# A nanobody against a YlxP-like protein

Here is our target, a YlxP-like protein, or possibly one domain of it: MFIGIARFTLFLNDQPHSLKEKRSIVTKVREALKNRMQVSAAEVGLQDAWQRAAIGVACVSSDKKVAEKMLDEARRLVESFPQVEITEEERDVDAW

And here is the nanobody we start from: EVQLVESGGGLVQAGGSLRLSCVASGITLGDYATAWYRQPPGNERDWVATITEVSTFYADSVKGRFTVSRDNAKNTLYLQMNSLEPEDTATYYCWDSRARIWGQGTLVTVSS

Computed backbone of the complex, before any changes:
Amino acid sequence: MFIGIARFTLFLNDQPHSLKEKRSIVTKVREALKNRMQVSAAEVGLQDAWQRAAIGVACVSSDKKVAEKMLDEARRLVESFPQVEITEEERDVDAW
Amino acid sequence: EVQLVESGGGLVQAGGSLRLSCVASGITLGDYATAWYRQPPGNERDWVATITEVSTFYADSVKGRFTVSRDNAKNTLYLQMNSLEPEDTATYYCWDSRARIWGQGTLVTVSS
């Protein structure tokens, strides 16, 4: 089986005025990944930064190309939120 | 010059249907996510639907009633809206993730 993982580092374009506003935007992105994709998603870093966040995703598949496409689609869903911009992506798809 | 131009809005009775179009110029739709958002009067823009190369995603409030599609030959994004309700009244905008731009919007009014 193949395990796909990715970490998306986000910049929040709307310049939230508080950590509460930042967390609302990040929660919308995380919940979209969790509820609309077949991936596990969590905030994994930069919790104290007002304009940055890191979201991790994971998936499993019997096919390496399918796992890679799932990560590609996760990236595209995140990009569909105007309030965020992906500044960095780290990914790995390995046999396990 | 990169532009998105929405059209197809108008006045419709509850239960009716409309098809919105968003024509892109200066960019090619297809590989990146393109989305529909709507702004009800006096409210913020809300997500409606997203289409990627291989998938479509919908807000719970419109799932089963709205269909997003994309015609790459015409470089056009569509939103087919069925079973319209008064709460669907809003200005509808398309948004492209590659260019990170909005269209001008098209007004949809659903009367009871």

The site centres on a helical stretch of the target carrying Glu73, Arg76, Leu77, Glu79 and Ser80. Arg36 and Met37 lie to one side, and beyond the helix Pro82 leads into a strand with Val84, Glu85 and Ile86. Both chains are numbered sequentially, without antibody numbering.

The nanobody's CDR1 meets Arg76, CDR2 reaches from Glu73 to Arg36, and CDR3 and the framework gather around Pro82. Every structure and binding outcome here comes from a prediction model, and none is measured. Each mutant is built on the incumbent, the best design so far, and compared with it. Mutations are always in the nanobody.

## CDR2 and its neighbours

We begin with asparagine in place of Thr52 and tyrosine in place of Ser55. This mutant is predicted to destabilize the complex severely. Both original hydroxyls hydrogen bond to the target's Glu73, and larger side chains may not fit there. The model cannot place the mutant reliably, so we have no new contacts to inspect.

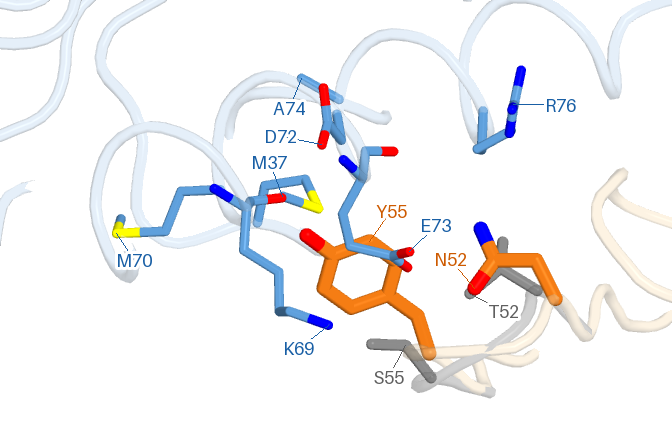
Tyr55 and Asn52 laid onto the earlier pose near the target's Glu73 and Arg76, with old side chains gray, new ones orange and target residues blue. Only one of the repeated predictions is pictured each time, with dashes for its possible hydrogen bonds; the description keeps to bonds found in a majority of the models.

Now take histidine in place of Thr52, aspartate in place of Tyr58 and asparagine in place of Arg100. It ranks far worse, with no dependable pose. Besides altering position 52, it removes the arginine that hydrogen bonds to the target's backbone at Pro82 and Val84, which a short asparagine may not reach.

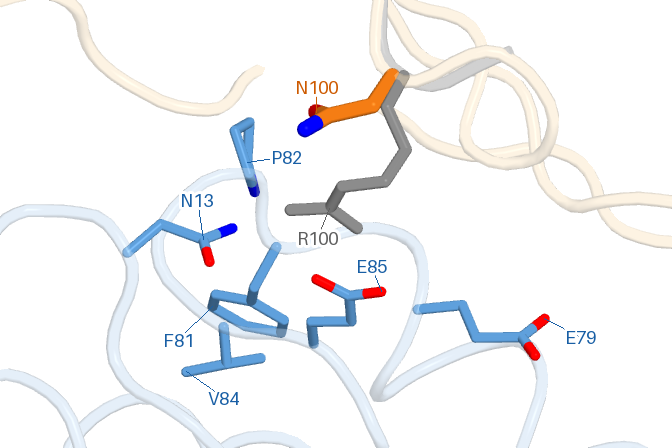
Asn100 laid onto the earlier pose near the target's Pro82, Val84 and Glu85.

Histidine in place of Tyr32, with lysine in place of Tyr58, ranks better and becomes the incumbent. Tyr32 rests against the target's Arg76, whereas histidine only grazes it. Lys58 keeps the hydrogen bond to the target's Arg36, as it uses its backbone. These contacts do not explain the gain.

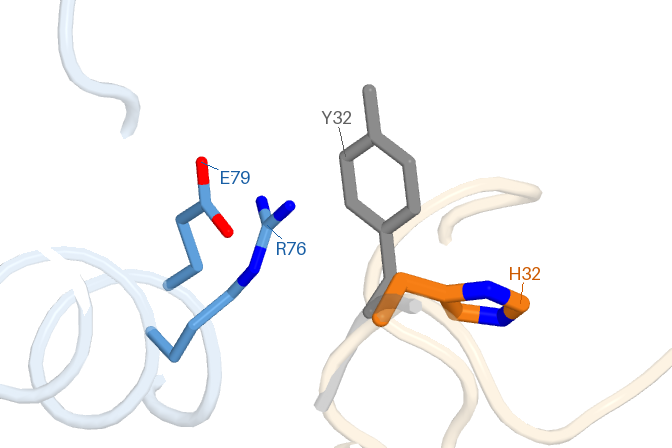
Histidine in place of Tyr32, beside the target's Arg76 and Glu79.

## Along the target's helix

Next come tyrosine in place of Asp31, aspartate in place of Ala33 and asparagine in place of Val54. Affinity is expected to fall sharply, and the pose is uncertain. Ala33 sits against the target's Arg76 and Ser80, so aspartate may crowd a charge into a tight spot near Glu79, though the other mutations could also contribute.

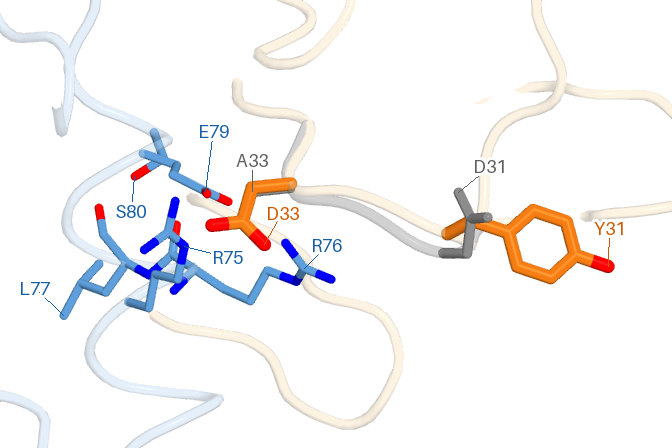
Asp33 and Tyr31 laid onto the earlier pose near the target's Arg76, Glu79 and Ser80.

With glutamine in place of Thr50, glutamate in place of Ser55 and arginine in place of Trp95, the mutant ranks much worse. No reliable pose emerges. We give up Thr50's hydrogen bond to the target's Ser80 and the tryptophan ring covering Ser80 and Pro82, while Glu55 would probably repel the target's Glu73.

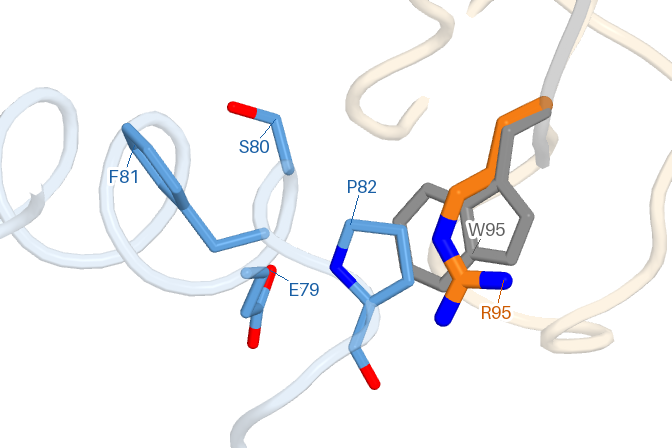
Arg95 laid onto the earlier pose near the target's Ser80 and Pro82.

Serine in place of Thr52 and isoleucine in place of Val54 are together predicted to stabilize the complex, and both carry forward. Valine touches only the target's Glu73, while the longer isoleucine spans Asp72, Glu73 and Arg76. Ser52 still meets Arg76, but positions 52 and 55 lose their hydrogen bonds to Glu73.

Elsewhere, the nanobody's Asp31 gains a salt bridge to Arg76, and Ala33 gains a backbone hydrogen bond with Glu79. Broader packing and these new bonds plausibly outweigh the losses.

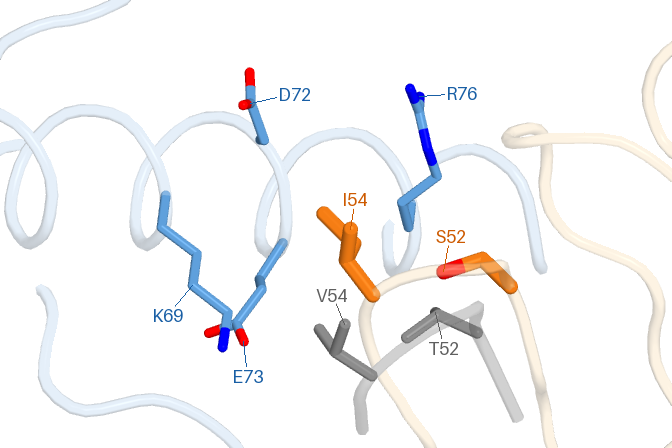
Ile54 and Ser52 beside the target's Asp72, Glu73 and Arg76.

What about lysine in place of Ser55 and glutamine in place of Ser97? The pair ranks far worse. Lysine adds a salt bridge to the target's Glu73, and glutamine lies against Glu79 as serine does. The nanobody's Glu53 also pairs with Arg76, but Asp31 loses its bonds to that arginine and Ala33 loses contact with it. New salt bridges apparently do not compensate for loosening CDR1.

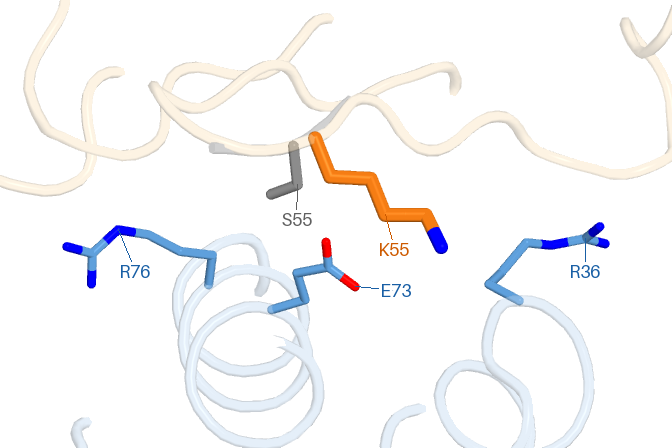
Lysine in place of Ser55, with the target's Arg36, Glu73 and Arg76.

## CDR1 and CDR2 around Arg76

Asparagine in place of His32, with arginine in place of Ser52, is expected to reduce affinity greatly. The model finds no convincing pose. His32 has little contact to lose, but Ser52 lies against the target's Arg76, where another arginine would likely bring both crowding and repulsion.

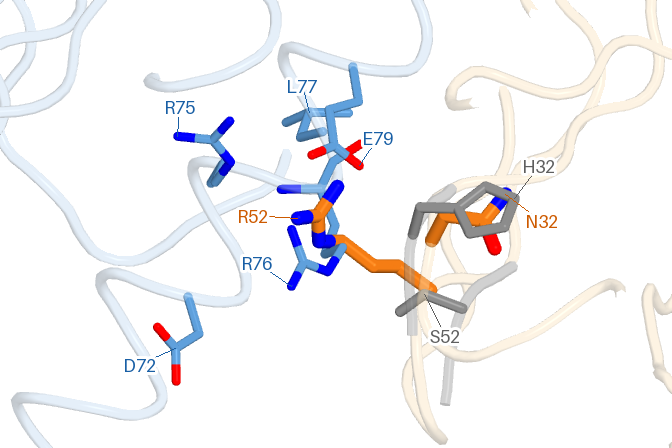
Arg52 and Asn32 laid onto the earlier pose near the target's Arg76 and Glu79.

Consider glutamate in place of Asp31, histidine in place of Ser52 and leucine in place of Phe57. This ranks much worse, and its placement is unreliable. Glutamate preserves the charge facing the target's Arg76, but position 52 grows again, and leucine may cover less of Met37 and Leu77 than the phenylalanine ring does.

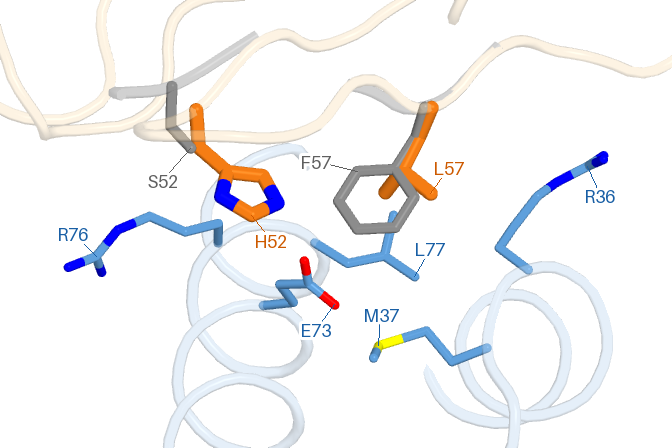
Leu57 and His52 laid onto the earlier pose near the target's Met37, Glu73, Arg76 and Leu77.

Glycine in place of Asp31 and isoleucine in place of Ala33 are predicted to destabilize the complex strongly, leaving no trustworthy pose. Glycine cannot form the salt bridge to the target's Arg76, and a branched side chain at 33 may push the nanobody's backbone away from Glu79.

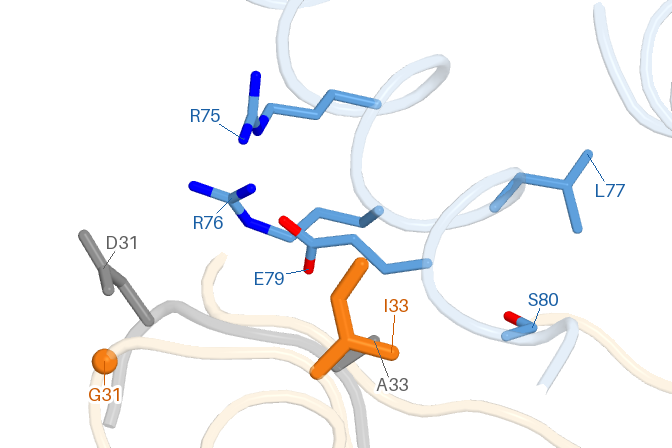
Ile33 and Gly31 laid onto the earlier pose near the target's Arg76, Glu79 and Ser80.

For proline in place of Ser52 and threonine in place of Ile54, the ranking is far worse. Proline only brushes the target's Glu73 and Arg76, and threonine trades isoleucine's broad packing for a faint touch on Lys69. Asp31's salt bridge goes, as do contacts from the nanobody's Ser55 and Phe57, suggesting that CDR2 sits less snugly.

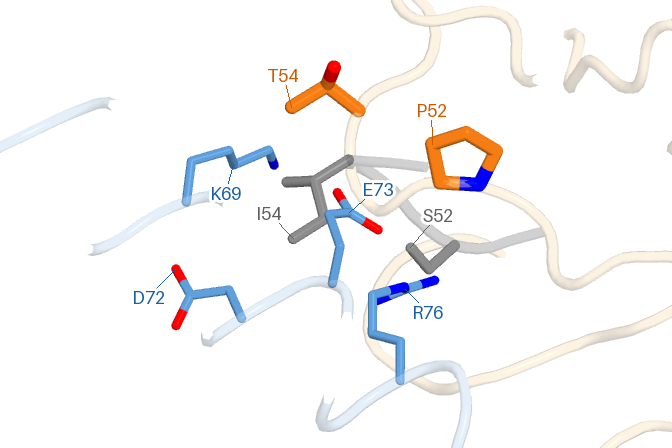
Thr54 and Pro52 with the target's Lys69, Asp72, Glu73 and Arg76.

## The flanks at Met37 and Pro82

Tyrosine in place of Phe57, plus tryptophan in place of Arg100, is expected to reduce affinity steeply. The pose is unresolved. Tyrosine brings a hydroxyl toward the target's nonpolar Met37 and Leu77, and tryptophan is unlikely to reproduce arginine's hydrogen bonds to the backbone of Pro82 and Val84. Either could be responsible.

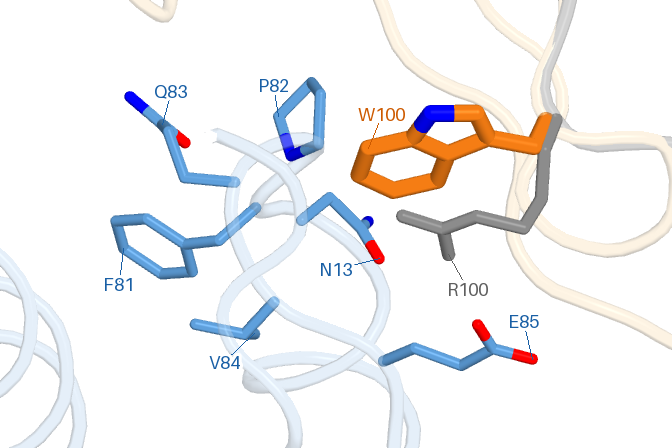
Trp100 laid onto the earlier pose near the target's Pro82, Val84 and Glu85.

We turn to glutamate in place of Ala33 and methionine in place of Phe57, which rank far worse and yield no credible pose. Glu33 would sit near the target's like-charged Glu79. Methionine stays hydrophobic but lacks the flat ring that rests on Met37 and Leu77.

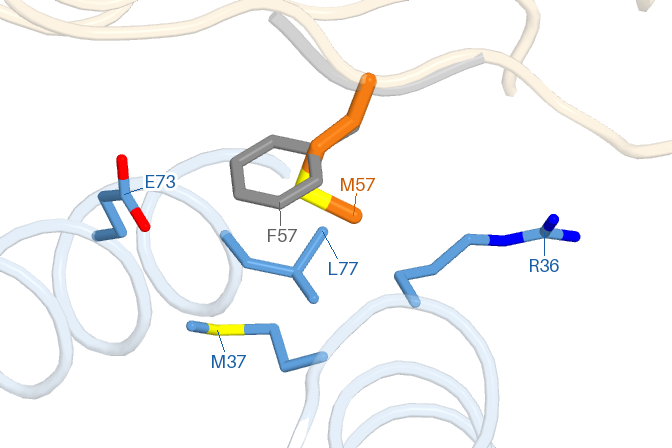
Met57 laid onto the earlier pose near the target's Arg36, Met37, Glu73 and Leu77.

## Facing Glu79, Ser80 and the strand

A mutant with glutamate in place of His32 and arginine in place of Ala33 is predicted to destabilize the complex greatly. Its pose is doubtful. Glu32 may repel the target's Glu79, and Arg33 may be too long for alanine's niche beside Arg76.

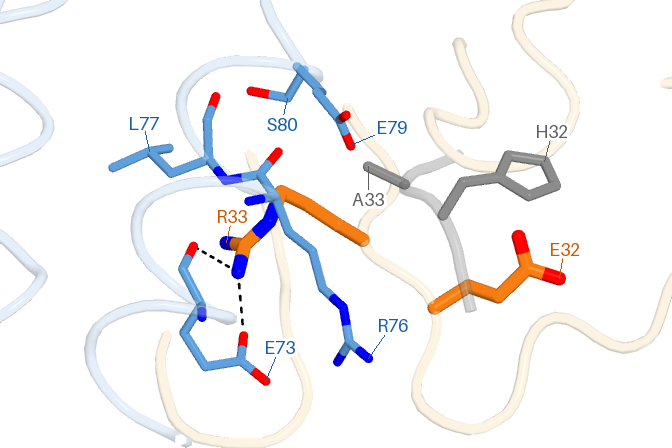
Arg33 and Glu32 near the target's Arg76, Glu79 and Ser80.

Leucine in place of Ala33, with aspartate in place of Thr50, ranks much worse, again without a reliable pose. Aspartate puts a charge where threonine's hydroxyl bonds to the target's Ser80. Acidic, basic and hydrophobic replacements at 33 have all accompanied large losses, which suggests a size limit, although none comes alone.

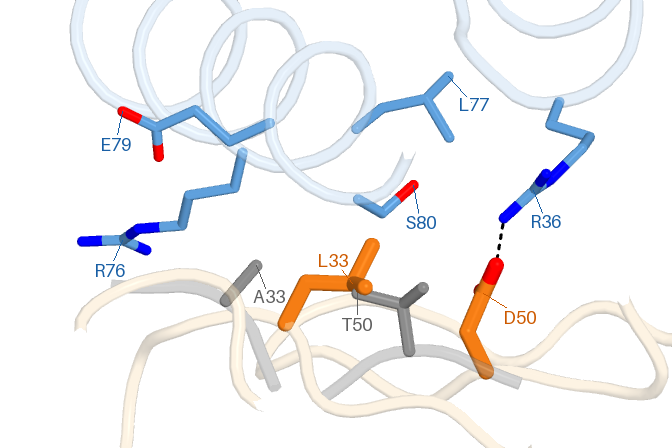
Leu33 and Asp50 near the target's Arg76, Glu79 and Ser80.

Now we try valine in place of Ala35, aspartate in place of Glu53 and tyrosine in place of Ser97. This combination is expected to enhance affinity and becomes the incumbent. Valine reaches the target's Ser80, where alanine has no steady contact, and position 53 has none before or after. Tyrosine keeps serine's contact with Glu79, extends to Glu85 and hydrogen bonds to the backbone of Ile86.

The nanobody's His32 now bonds to Glu79, while Asp31's salt bridge and Ala33's packing on Arg76 disappear. The wider footprint probably outweighs those losses.

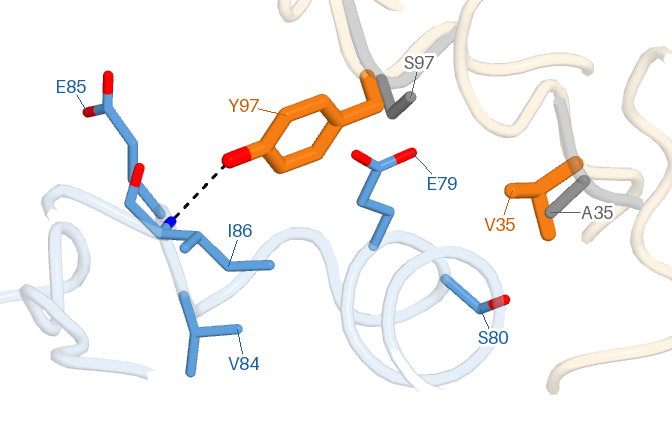
Tyr97 and Val35 with the target's Glu79, Ser80, Glu85 and Ile86.

Restoring threonine in place of Ser52 and serine in place of Tyr97 ranks worse. Threonine meets the target's Arg76 just as serine does, but Ser97 no longer reaches Glu85 or Ile86, and His32 lets go of Glu79. That points toward the tyrosine, without isolating it.

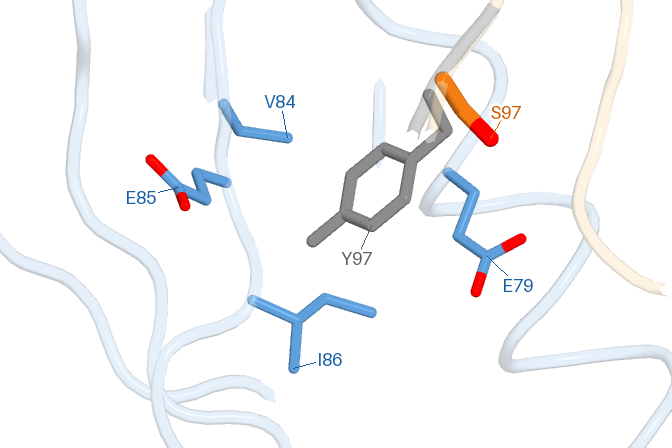
Serine in place of Tyr97, with the target's Glu79, Glu85 and Ile86.

## What this target wants

The best design carries His32, Val35, Ser52, Asp53, Ile54, Lys58 and Tyr97. It ranks far better than the start, with a confidently modelled interface: EVQLVESGGGLVQAGGSLRLSCVASGITLGDHATVWYRQPPGNERDWVATISDISTFKADSVKGRFTVSRDNAKNTLYLQMNSLEPEDTATYYCWDYRARIWGQGTLVTVSS

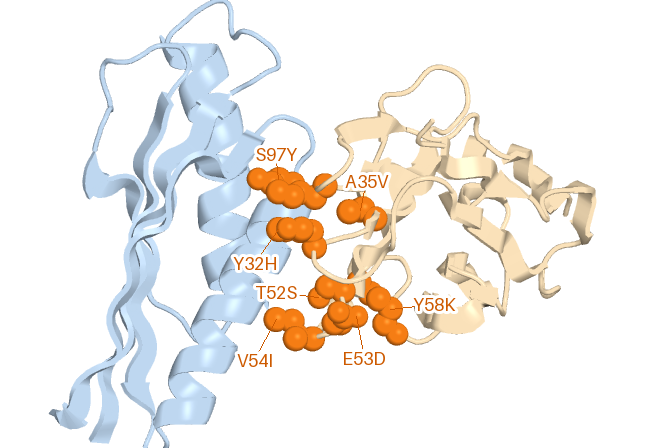
The final complex, with the target pale blue, the nanobody pale orange and side chains that differ from the start as orange spheres.

Along the target's helix, the predictions favor small nanobody residues at 33 and 52, a hydrophobic isoleucine at 54 across Asp72, Glu73 and Arg76, and histidine at 32 bonding to Glu79. Asp31 holds Arg76 through its backbone, while Thr50's hydroxyl and the compact Val35 meet Ser80.

On one flank, they favor the nanobody's Phe57 ring over the target's Met37 and Leu77, with Trp47, Asp60 and the backbone of Lys58 holding Arg36. On the other, the aromatic Tyr37, Trp95 and Trp102 surround the target's Pro82, while the long Tyr97 and Arg100 hydrogen bond to its exposed backbone.

They disfavor bulk at 33, 52 and 55, proline at 52, and replacing Thr50, Phe57 or Arg100, though all these lessons come from combined mutations. On this charged surface, close fit and backbone hydrogen bonds appear to matter more than added salt bridges.